Ranking nanobody variants against the SCS2 MSP domain

The target was the MSP domain of SCS2, a VAP-family protein of the endoplasmic reticulum in Saccharomyces cerevisiae. The site combined lysine-rich strands with loops bearing both nonpolar and charged side chains.

Target sequence: AVEISPDVLVYKSPLTEQSTEYASISNNSDQTIAFKVKTTAPKFYCVRPNAAVVAPGETIQVQVIFLGLTEEPAADFKCRDKFLVITLPSPYDLNGKAVADVWSDLEAEFKQQAISKKIKVKYL

Starting nanobody: QLQLVESGGGLVQAGGSMRLSCAASGSVSGYQMGWHRQAPGKQRELVAAIGEGRTGHDDSVKGRFTISRDNTKNTVYLQMNSLKVEDTAVYYCARHPDDLSDEEYWGQGTQVTVSS

The two are predicted to dock like this:
Amino acid sequence: AVEISPDVLVYKSPLTEQSTEYASISNNSDQTIAFKVKTTAPKFYCVRPNAAVVAPGETIQVQVIFLGLTEEPAADFKCRDKFLVITLPSPYDLNGKAVADVWSDLEAEFKQQAISKKIKVKYL
Amino acid sequence: QLQLVESGGGLVQAGGSMRLSCAASGSVSGYQMGWHRQAPGKQRELVAAIGEGRTGHDDSVKGRFTISRDNTKNTVYLQMNSLKVEDTAVYYCARHPDDLSDEEYWGQGTQVTVSS
């Protein structure tokens, strides 16, 4: 099974400074998987890596780097940012290609086996 | 099909100021708008972003550049002050919705050259 954590990324004050939180992808299956990370707010985060393979039994950490705001948001601001981690089986040697270059092929063949998780974002 | 057109670039002395404009053929309200730049031989990098109720600036331009928008004119601006030679790049405007779609639009870019 593929496990993705956490359910919520929490960025603490000061929100005016760049900061990094982490997501984890654990491949507890016997097959190599590929993942891709999407977000509702791509202008405010940098995700590293935003796509990669995960070998059987391996866990990868994904940096979710928050840009930092020019000023603290208003007290009534509600963060609605989300990330979506999508995994697909990746049983073929990529032969030096990036996951991004093969993603559409993997999706076309394996989308019925996709596992995905939405990760919410909270400002504290 | 949304079109984004940047303007306002050109040659400027170091220490000078310049304002870039990004005119959109559709709404900029309710979207994330960004300015990115690409110097020769380098990857395109985010410079500033504006969304609903928030703005952000890359550390390299914080305090010098300000992103803003005029929703009635469907236009996004980048005010650039205290320009440095390292700010020389092609500047691109981009729009992304506040959802998980892959919908993203880019302008063709405007050259900014900062001379010493």

Residues are numbered sequentially along each chain, not by an antibody scheme. All structures, and every judgment of whether a mutation helped, hurt or made no difference, were computed rather than measured.

At the outset, the binder's CDR1 and framework met the target's T40–F44 loop, CDR2 reached target T70 and D81, and CDR3 lay over target K38 and L84.

The first variant was L100→F in CDR3, where leucine rested against target K38, T39, T40 and L84. Predicted affinity rose, and this became the working design. Phenylalanine kept those contacts and added target K82, F83 and K118. The larger ring probably covered more nonpolar surface, which lysines offer along their hydrocarbon stems.

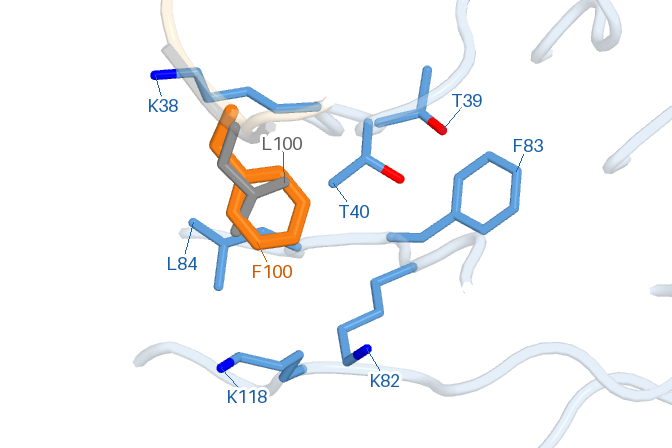
L100→F, with the old side chain gray, the new one orange, and target K38, T39, T40, K82, F83, L84 and K118 blue. Here and below, any dashes link polar atoms that lie close in one sampled model; only those that persist from model to model count as bonds in the text.

Q32→V/H96→L replaced a CDR1 glutamine that hydrogen-bonded to the backbone of target T40 and K43, and a CDR3 histidine that touched target P42. The pair ranked far worse and was dropped. No reliable placement of the binder emerged, so contacts could not explain the result.

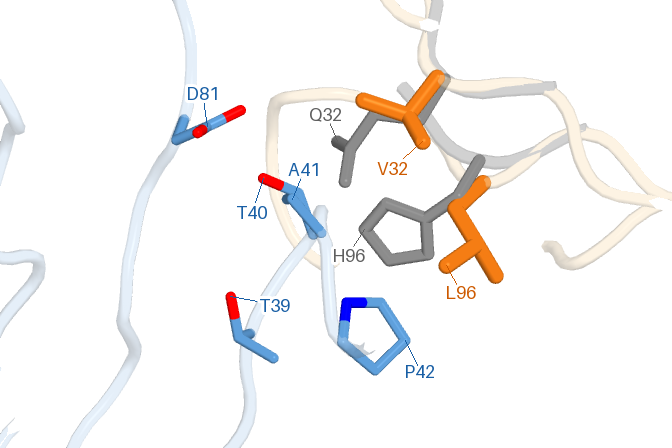
Q32→V/H96→L near target T39–P42 and D81, with the old binder laid onto the new pose.

H57→T altered a CDR2 residue that both leaned on target T70 and hydrogen-bonded to it. The mutation was predicted to be probably damaging, and histidine stayed. Threonine still touched T70 but made no hydrogen bond, and binder T55 lost a backbone bond there, suggesting a loosened polar network.

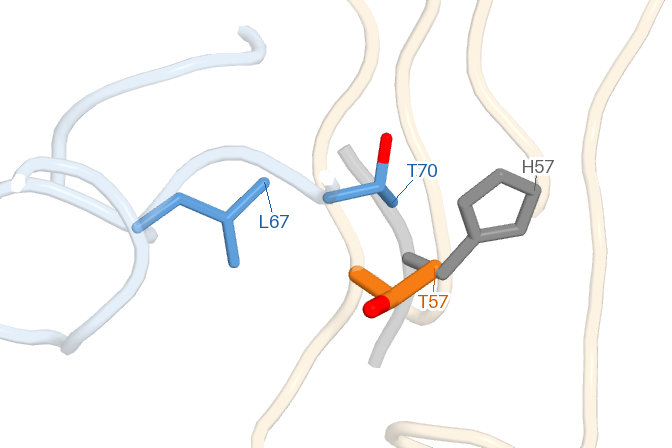
H57→T beside target L67 and T70.

G56→R put a long side chain where a CDR2 glycine had grazed target F44 and G68–T70. Predicted affinity was about unchanged, and the mutation was not kept. Arginine lay against target F44 and L67 and bonded to the K43 backbone. Binder Q32 lost its own bond to that backbone and D102 its salt bridge to target K38, perhaps cancelling the gain.

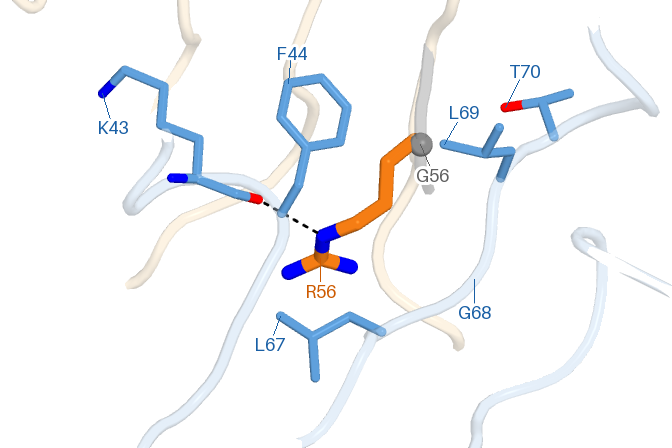
G56→R among target K43, F44 and L67–T70.

Q32→V/G53→S/P97→I exchanged the hydrogen-bonding glutamine along with two marginal residues: CDR2 G53, near target P73 and F77, and CDR3 P97, near target T40. This variant was predicted to bind far more weakly and was set aside. V32 touched the target loop without hydrogen bonds, S53 met target F77, and I97 found no lasting partner. Binder F100 and D102 also lost their polar links to target K38. No single mutation could be blamed.

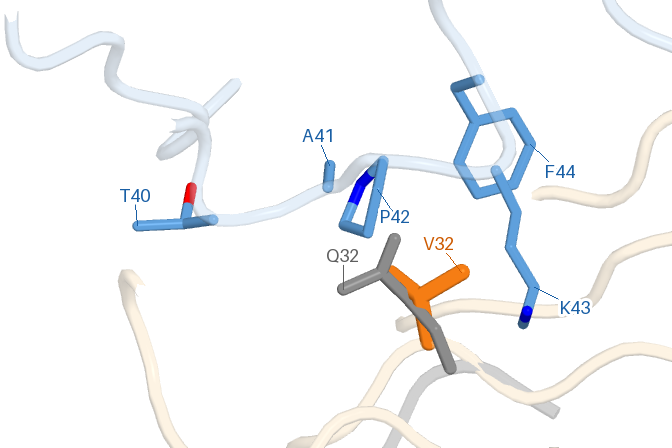
Q32→V against target T40–F44.

In M33→Y/G34→E/D99→H, the original CDR1 residues only brushed target K43, while D99 in CDR3 skimmed target T39 and T40. Predicted affinity fell sharply, leaving the working design in place. The modelled complex was too uncertain to show why.

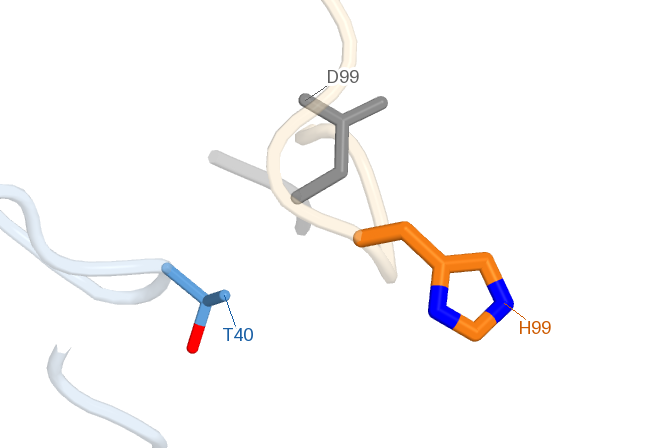
D99→H near target T40.

M33→D changed only the methionine at the fringe of target K43. It was predicted to be tolerated, with no clear gain, and was not carried forward. Aspartate remained just as peripheral, which may explain why its charge brought no benefit.

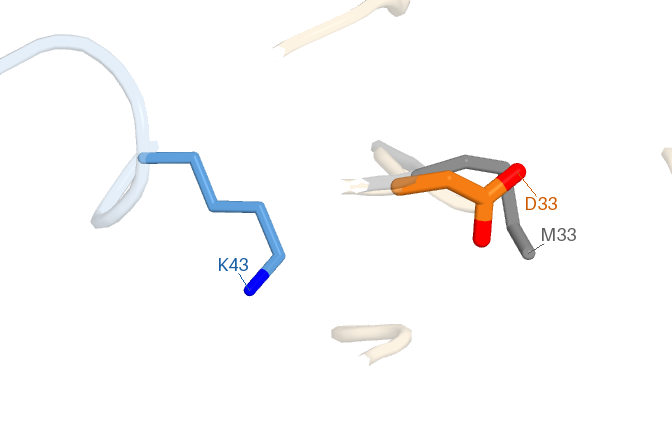
M33→D near target K43.

T55→S removed a methyl group from a CDR2 residue that hydrogen-bonded to target T70 through both backbone and side chain. The variant ranked about level, so threonine remained. Serine preserved the backbone pairing and the side-chain bond, though another bond to T70 disappeared. The methyl group therefore seemed dispensable.

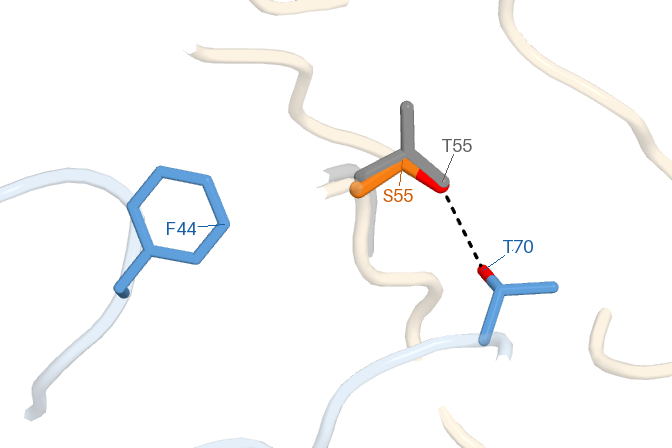
T55→S with target F44 and T70.

G51→Y/G56→R replaced two CDR2 glycines, both in glancing contact with target F44. The variant was predicted to bind more tightly and became the working design. Tyrosine settled against target A41 and F44, while arginine bonded to the target K43 backbone and covered F44, L67 and G68. Since G56→R alone had been neutral, the gain probably came from tyrosine filling space over a nonpolar patch, by itself or together with arginine.

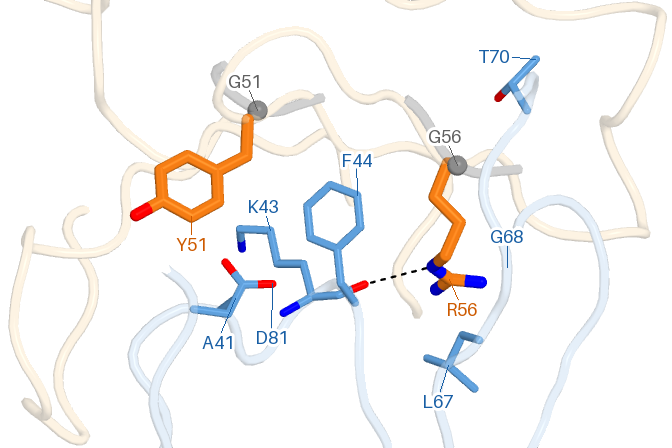
G51→Y/G56→R with target A41, K43, F44, L67 and G68.

E104→F replaced the CDR3 glutamate that formed a salt bridge with target K43. It ranked worse and was not adopted. Phenylalanine made no stable contact, and framework residues H36 and L46 lost their hold on that lysine. In this setting, a charge pair was apparently given up for too little in return.

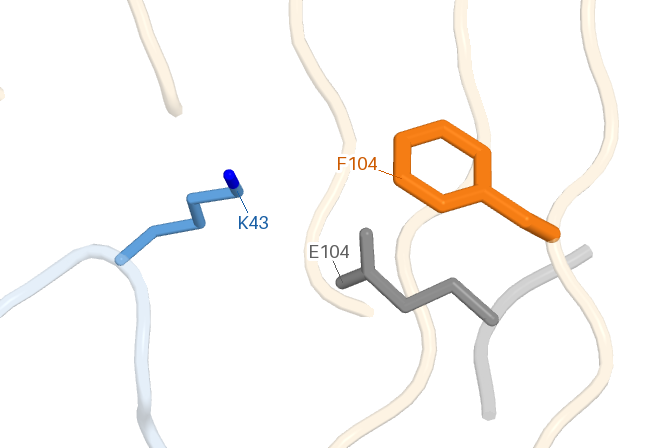
E104→F beside target K43.

D99→P introduced a rigid ring where aspartate lay at the edge of target T39 and T40. It was predicted to be strongly damaging and was left out. Although proline pressed against target K38–T40 and L84, binder Q32 lost its hydrogen bond to target T40, and H36 its bond to target K43. The new packing may have come at the cost of shifting the binder.

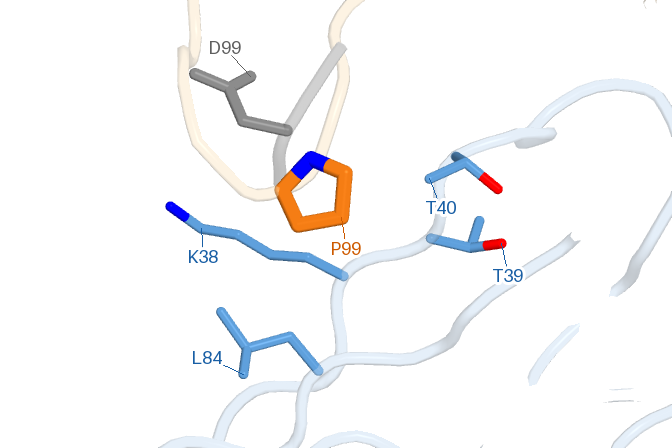
D99→P with target K38–T40 and L84, the old binder superposed on the new pose.

H96→L/E104→F changed the binder's partners for target P42 and K43 together. Predicted affinity probably fell, and the working design stood. Leucine touched K43 instead of P42, while phenylalanine again lacked a steady partner. Binder Q32 also lost much of its contact with the target loop, a possible contributor.

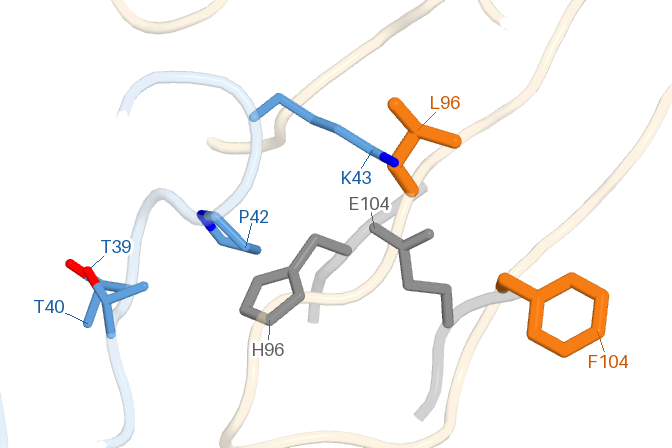
H96→L/E104→F near target T39, T40, P42 and K43.

Q32→V/P97→K/E104→F replaced the glutamine bonded to the target loop's backbone, a proline now without steady contact, and the glutamate paired with target K43. The combination was predicted to be advantageous and became the working design. V32 touched target A41, F104 lay against target P42 and K43, and K97 made no consistent contact. Perhaps the smaller valine, or a CDR3 freed of proline, let the ring reach the target. Earlier variants containing V32 or F104 had fared poorly, so the credit belonged to the combination.

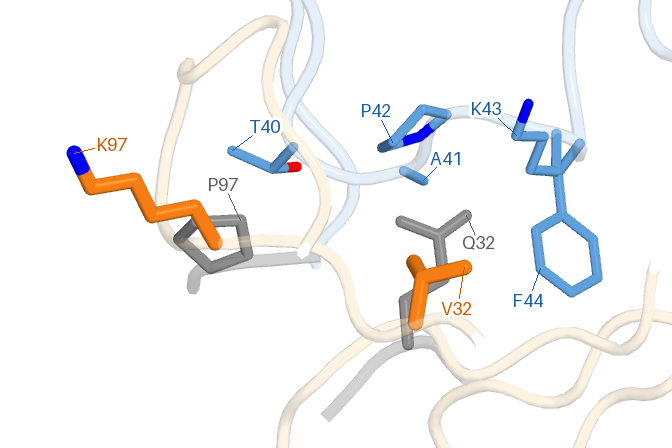
Q32→V/P97→K with target T40–F44.

D99→P was tried on this new background, where aspartate still only skirted target T39 and T40. It ranked about the same and was not retained. This time proline scarcely reached T40, and binder E52 gained a salt bridge with target R80. Proline may have been tolerated because it no longer pressed into the surface.

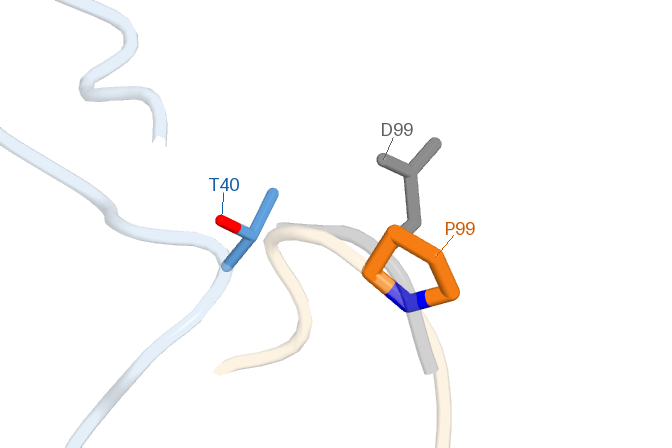
D99→P near target T40.

The best design carried Q32→V/G51→Y/G56→R/P97→K/L100→F/E104→F. It ranked far better than the start, and its interface was predicted with confidence.

Final sequence: QLQLVESGGGLVQAGGSMRLSCAASGSVSGYVMGWHRQAPGKQRELVAAIYEGRTRHDDSVKGRFTISRDNTKNTVYLQMNSLKVEDTAVYYCARHKDDFSDEFYWGQGTQVTVSS

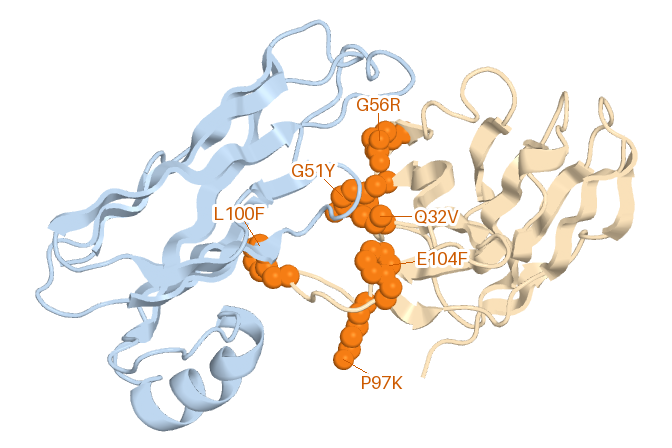
The final complex, with the target pale blue, the binder pale orange, and side chains that differ from the start as orange spheres.

Taken together, the predictions favored aromatic side chains over the target's nonpolar patches and lysine stems. Binder F100 covered the surface around target K38, L84 and K118. Binder Y51, accompanied by the long arginine at 56, covered target A41 and F44. Binder F104 suited target P42 and K43 only in the company of V32 and K97; otherwise, glutamine at 32 and glutamate at 104 were the safer choices.

The favored designs also kept their polar anchors: a hydroxyl at 55 and probably histidine at 57 for target T70, R54 for target D81 and Y123, H36 for target K43, and acidic D102 for target K36 or K38. The predictions argued against giving up polar contacts on the target's T40–F44 loop without compensating packing, and against proline at 99 where it pressed into the target and those contacts were lost.